Designing a nanobody against a thioredoxin family protein

The target was a thioredoxin family protein from Priestia flexa. Its binding site spanned helices, a stretch of strand and neighbouring loops.

Target sequence: MVFIMNSQYKAKAELYSDQASIKQLNQKLKESQDLYVYYYQVNCEHCKRVSPFLIPLAKKQGKEFTILNLEKYPDGWNQMFIMETPTLIYYRNGQEFGRIEGEHTEEEYKNFFKKY

Starting nanobody sequence: DVQLVESGGGLVQPGGSLRLSCAASGRSVSDNNNGWFRQAPGKEREFVVAILRVGTTKDAVSLEGRFTISRDNAKNTVYLQINSLRPEDTAVYYCASRRYDLSGSGGGFGPRRYWGQGTLVTVSS

Predicted starting complex, target first:
Amino acid sequence: MVFIMNSQYKAKAELYSDQASIKQLNQKLKESQDLYVYYYQVNCEHCKRVSPFLIPLAKKQGKEFTILNLEKYPDGWNQMFIMETPTLIYYRNGQEFGRIEGEHTEEEYKNFFKKY
Amino acid sequence: DVQLVESGGGLVQPGGSLRLSCAASGRSVSDNNNGWFRQAPGKEREFVVAILRVGTTKDAVSLEGRFTISRDNAKNTVYLQINSLRPEDTAVYYCASRRYDLSGSGGGFGPRRYWGQGTLVTVSS
Repeated sequence: MVFIMNSQYKAKAELYSDQASIKQLNQKLKESQDLYVYYYQVNCEHCKRVSPFLIPLAKKQGKEFTILNLEKYPDGWNQMFIMETPTLIYYRNGQEFGRIEGEHTEEEYKNFFKKY
Repeated sequence: DVQLVESGGGLVQPGGSLRLSCAASGRSVSDNNNGWFRQAPGKEREFVVAILRVGTTKDAVSLEGRFTISRDNAKNTVYLQINSLRPEDTAVYYCASRRYDLSGSGGGFGPRRYWGQGTLVTVSS
């Protein structure tokens, strides 16, 4: 029981290890040629369903990746015109090229990564 | 409650221009962030452009600056100017509004986001 709970805690912490503040995100947008940003909420059932496969998939793309918690950094909703969570946005040189909003299948997210 | 009604869609020739309107009621467009999305048949809805409450605009760079948002506070209307139309611009265009919330995103009183019913733009191939 205890080692299982510790393993789940450690795995969850590693899953979200690429989190940034809104200030750090703005800096990454200035610095990165290519950047994926995952916008989510902790208390979001759609986010809970997709994060376990979306985050590892995003990390495999070989481009910069970061995560923004919209409960902790609510300015992100308005600065990036986020209409729902989960939302994944691809930026090139700090400018949005495309986004995918709402809960999608793993295949739909793979197609998004192929396009961008 | 905010209601959004798009208009101005229709059939246009490639290379042409079109202006879509989004008439808002219930709240001033200057109190919200406003934007446009589009959805082509069989494709994901995609972001086109937004104008934030403070006046800053954001657009999808992949659209090469062909899409310009503006607002007219006196008419409570948001516009989308589409230039150099291409067949791939064929889609239903949706006006969207997100309420500015000083207390935090997703929280606070009442609905935070609104969608119009959409207006169809068809660019002949």

At the outset, the binder's CDR loops and framework met the target around Phe81 and Met83, with further framework contacts along the target's Gln95 to Glu101. Numbering is sequential along each chain and follows no antibody scheme. All structures and binding outcomes here were predicted by computation, not measured. Each trial made one swap in the running best.

1. The sequence containing p.Arg113Thr was predicted to bind far more loosely than the starting design. In CDR3, Arg113 had rested against the target's Met83 and hydrogen-bonded to its backbone. Threonine was probably too short to do both, although the variant could not be placed reliably enough to read its contacts. Arginine stayed.

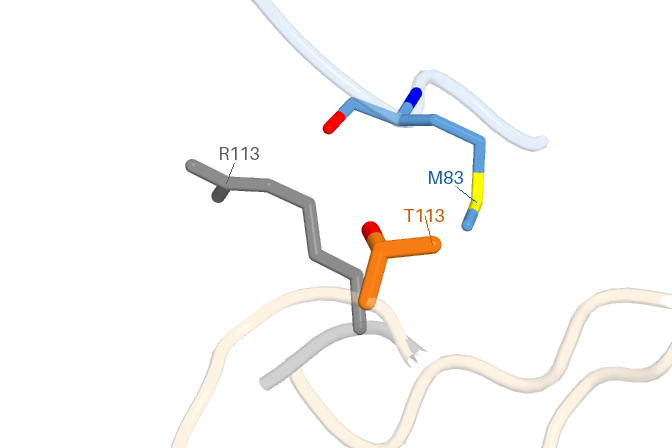
The swap p.Arg113Thr beside target Met83, with the variant laid onto the earlier pose, the old side chain gray, the new one orange and the target residue blue. Dashes in these pictures mark polar contacts in a single prediction; only those that persist from model to model count as bonds in the text.

2. The predicted outcome for p.Arg98Leu, compared with the running best, was a gain in binding. This CDR3 arginine had touched the target's Trp77 and Met83 and hydrogen-bonded to the Ile82 backbone. Leucine instead lay against Phe81 and Met83, while the binder's Arg113 picked up Trp77. A nonpolar side chain seemed to suit this hydrophobic patch better than a charged one, and the swap was carried forward.

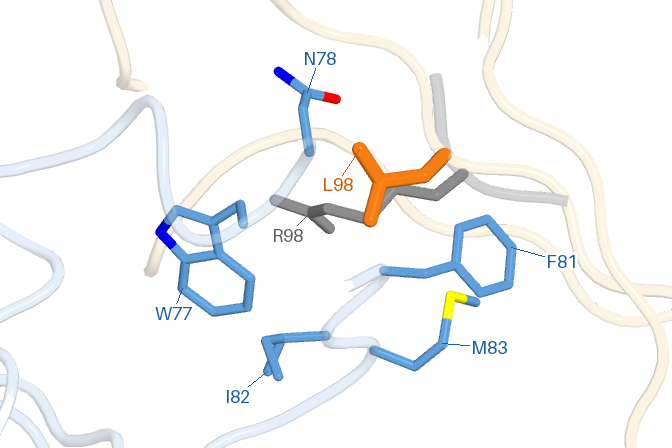
The swap p.Arg98Leu among target Trp77, Asn78, Phe81, Ile82 and Met83.

3. Think of p.Arg113Thr, now tried alongside Leu98, as a large downgrade to predicted binding. Threonine still touched the target's Met83 but lacked arginine's backbone hydrogen bond and its contact with Trp77. Touching Met83 alone was apparently not enough, and the swap was dropped.

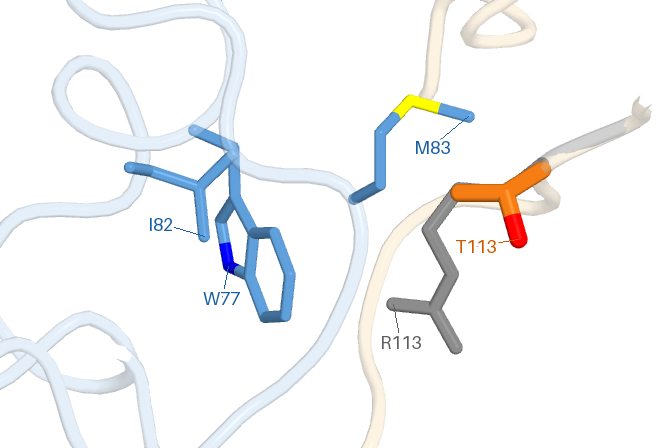
The swap p.Arg113Thr with target Trp77, Ile82 and Met83.

4. With p.Gly110His, the binder's modelled grip was far worse. The CDR3 glycine had only grazed the target's Gln41 and Trp77. Histidine found no lasting partner, and the binder shifted on the target. Glycine allows backbone shapes that other residues resist, so the swap may have distorted the loop. It was not kept.

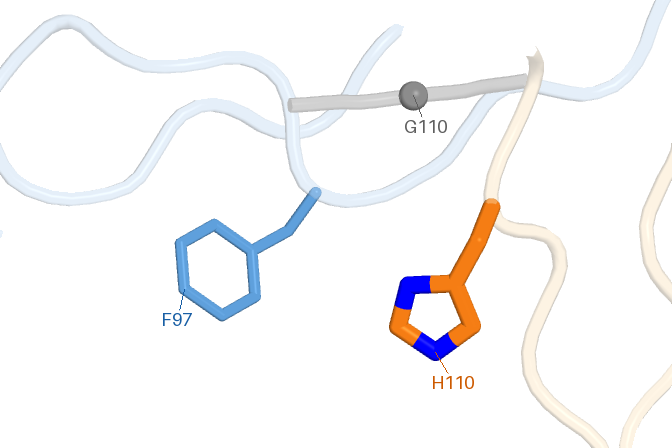
The swap p.Gly110His and target Phe97, with the old binder laid onto the new pose.

5. The sequence containing p.Gly35Phe was predicted to bind far more loosely. Gly35, in CDR1, had sat just within reach of the target's Phe81, and the variant had no dependable placement. Several binder side chains already surrounded Phe81, probably leaving no room for another ring. Glycine was retained.

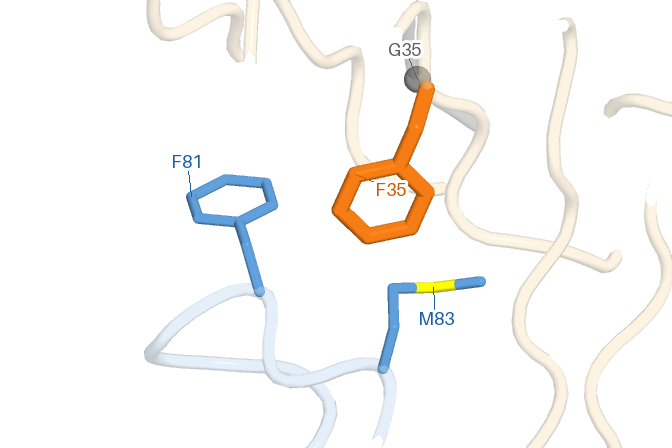
The swap p.Gly35Phe near target Phe81 and Met83.

6. Against the running best, the computed binding outcome for p.Ala96Trp was a large loss. The small CDR3 alanine had nestled against the target's Phe81 and Met83, whereas tryptophan yielded no trustworthy complex. Its bulk likely overfilled a space that suited a methyl group, and alanine stayed.

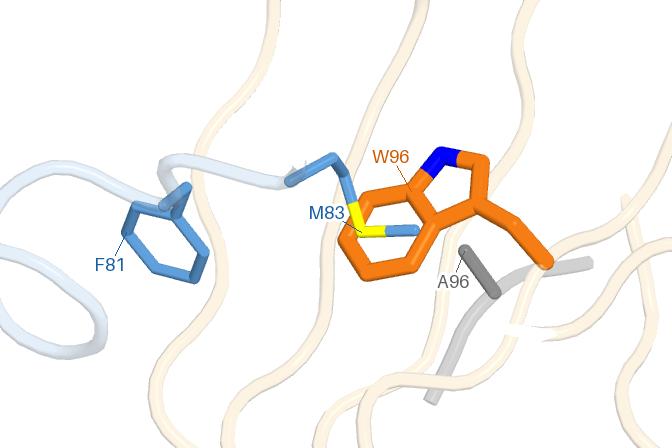
The swap p.Ala96Trp beside target Phe81 and Met83.

7. The swap p.Gly110Leu amounted to a downgrade in predicted binding. Leucine made fuller contact with the target's Trp77 than glycine had, but the binder's Arg113 lost its own contact with that ring. As with histidine, adding a side chain here may have disturbed the arrangement of CDR3. The swap was set aside.

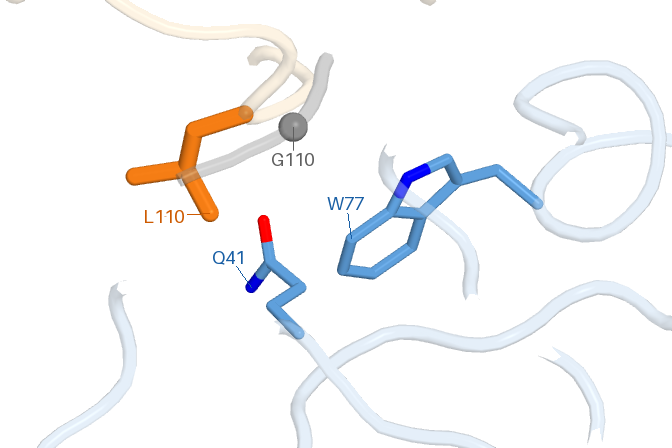
The swap p.Gly110Leu with target Gln41 and Trp77.

8. With p.Ala50Arg, the binder was expected to grip the target worse. This CDR2 position touched the target's Phe81 before and after, but the binder's Ser62 lost a hydrogen bond to the backbone of target Phe97. A long, charged residue may have fitted poorly beside Phe81 and nudged the framework. Alanine remained.

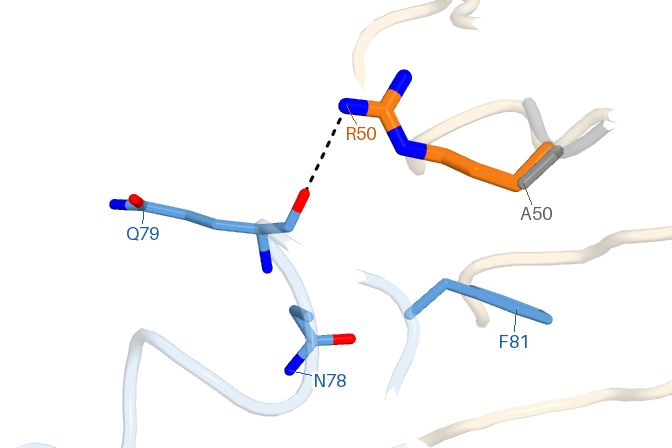
The swap p.Ala50Arg near target Asn78, Gln79 and Phe81.

9. The sequence containing p.Pro111Val bound far more loosely in the prediction and was discarded. Proline and valine both leaned on the target's Trp77, so the contacts did not explain the result. Proline's ring restricts the backbone and may have held CDR3 in a useful shape.

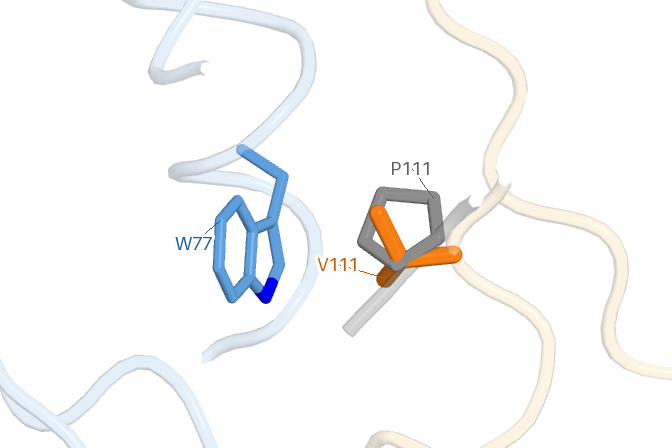
The swap p.Pro111Val beside target Trp77.

10. The predicted binding outcome for p.Gly35Glu, relative to the running best, was a large loss. Where glycine had brushed the target's Phe81, glutamate left the binder's position uncertain. Burying a charge could have been costly, but the similar result with phenylalanine pointed to lack of space as the shared cause. Glycine stayed.

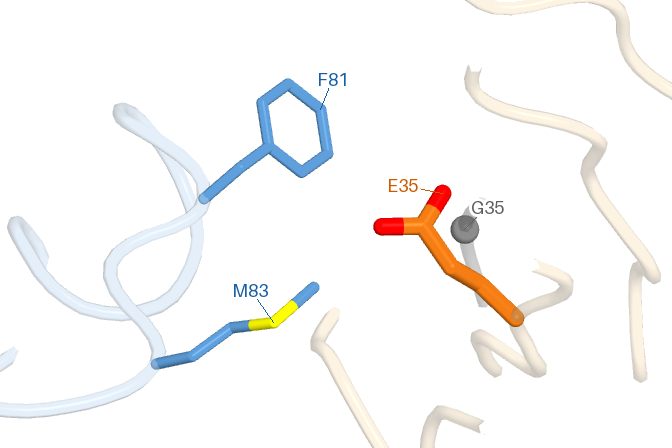
The swap p.Gly35Glu near target Phe81 and Met83.

11. Think of p.Lys58Leu as an upgrade to predicted binding. The CDR2 lysine had hydrogen-bonded to the backbone of the target's Gln79. Leucine settled against neighbouring Met80 instead, and the binder's Tyr100 gained contact with target Pro74. Covering a nonpolar methionine was plausibly worth more than a hydrogen bond that water could also supply. Leu58 joined Leu98 in the running best.

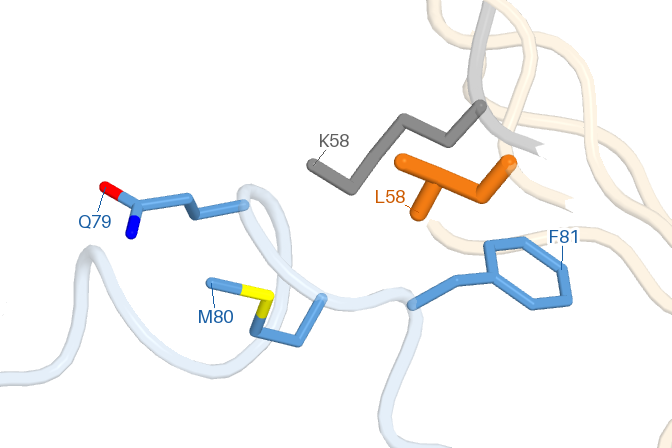
The swap p.Lys58Leu with target Gln79, Met80 and Phe81.

12. With p.Leu98Lys, the binder's computed grip was far worse. Leucine had been touching the target's Asn78, Phe81 and Met83. Lysine kept Met83 but otherwise turned to Trp77 and Ile82, hydrogen-bonding to the Ile82 backbone as the original arginine had. The binder's Tyr100 also lost target Pro74. Both positively charged residues missed Phe81, suggesting that nonpolar packing mattered more here than the hydrogen bond. Leucine was kept.

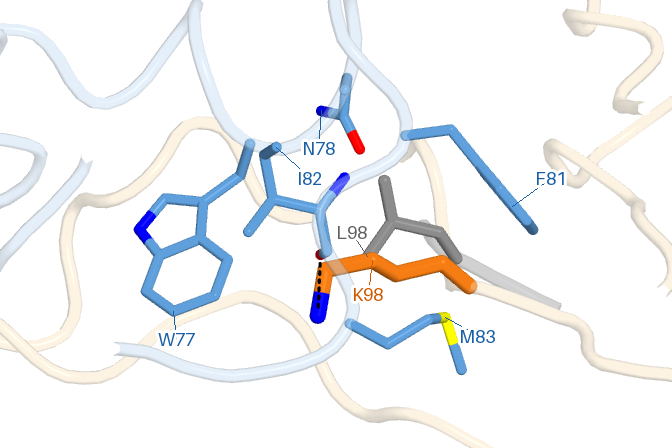
The swap p.Leu98Lys among target Trp77, Asn78, Phe81, Ile82 and Met83.

13. The sequence containing p.Arg113Ala was predicted to bind far more loosely. Like threonine, alanine touched the target's Met83 without bonding to its backbone or reaching Trp77. Contact between binder Tyr100 and target Pro74 also disappeared. The position appeared to need arginine's length and hydrogen-bonding ability, and arginine stayed.

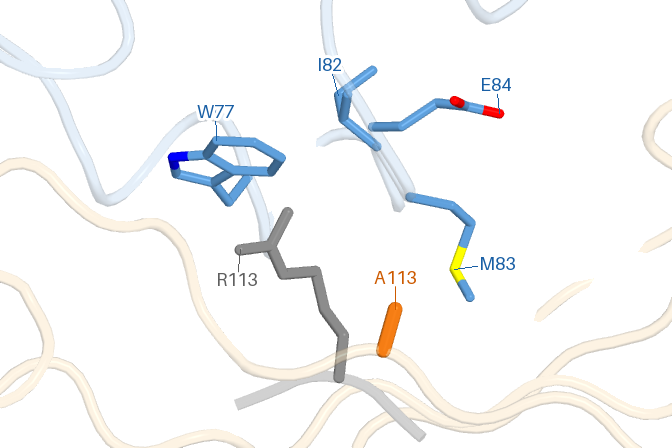
The swap p.Arg113Ala with target Trp77, Ile82, Met83 and Glu84.

14. Compared with the running best, the predicted binding outcome for p.Asn33Ser was a wash. In CDR1, serine reproduced asparagine's hydrogen bond to the target's Asn78 and its contact with Phe81. The binder's Tyr100 lost target Pro74 here too, which suggested that this contact counted for little. The swap was not adopted.

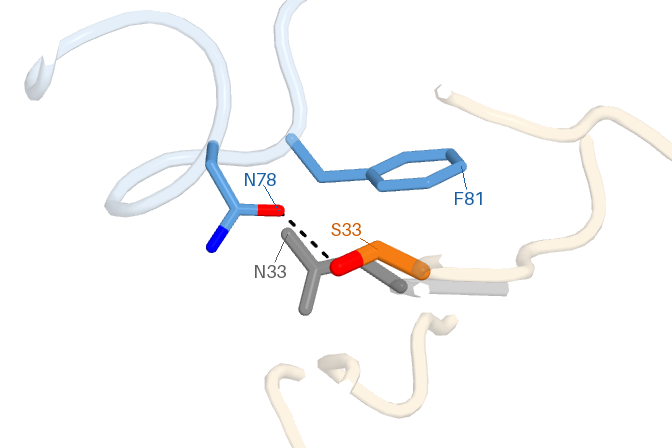
The swap p.Asn33Ser beside target Asn78 and Phe81.

15. The swap p.Pro111Ala was a large downgrade to modelled binding. Alanine gave up proline's contact with the target's Trp77 and formed no stable replacement. Since valine had kept that contact and still fared badly, proline probably contributed loop shape as well as packing. It was retained.

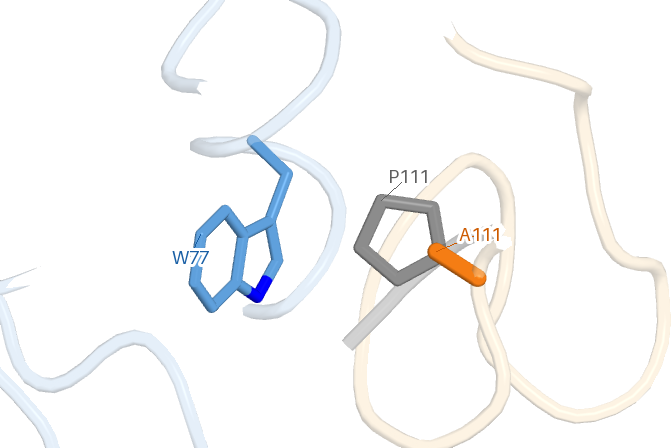
The swap p.Pro111Ala near target Trp77.

The best design overall carried p.Lys58Leu/p.Arg98Leu. It was predicted to bind far better than the starting nanobody, with a confidently modelled interface.

Final sequence: DVQLVESGGGLVQPGGSLRLSCAASGRSVSDNNNGWFRQAPGKEREFVVAILRVGTTLDAVSLEGRFTISRDNAKNTVYLQINSLRPEDTAVYYCASLRYDLSGSGGGFGPRRYWGQGTLVTVSS

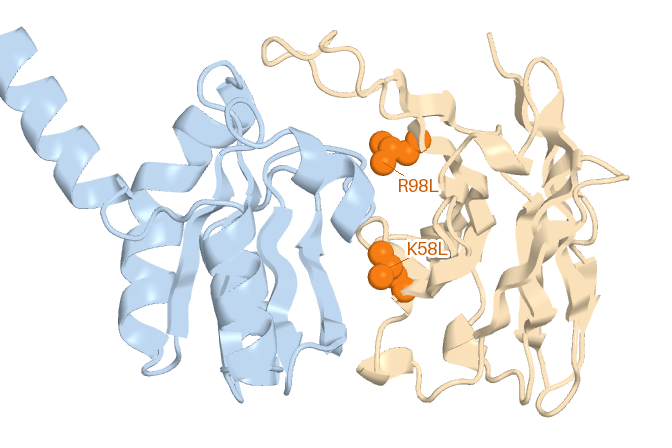
The whole final complex, with the target pale blue, the binder pale orange and the side chains changed by p.Lys58Leu/p.Arg98Leu as orange spheres.

The predictions favored a binder that covered the target's Met80, Phe81 and Met83 with well-fitting nonpolar side chains. Binder Leu58 met Met80, while Leu98, Ala96, Ala50 and the aromatic Phe37, Phe47 and Trp115 gathered around the other two. In CDR3, they favored the long Arg113, reaching the target's Met83 backbone and Trp77, together with Gly110 and Pro111. Either small polar residue, asparagine or serine, served at binder position 33. The framework also supplied a salt bridge from Arg45 to target Glu84 and backbone hydrogen bonds from Val61 and Ser62 to target Glu96 and Phe97, although no trial tested these.

On the binder, the predictions argued against bulk at positions 35, 50 and 96, positive charge at 58 and 98, a short side chain at 113, and replacing Gly110 or Pro111.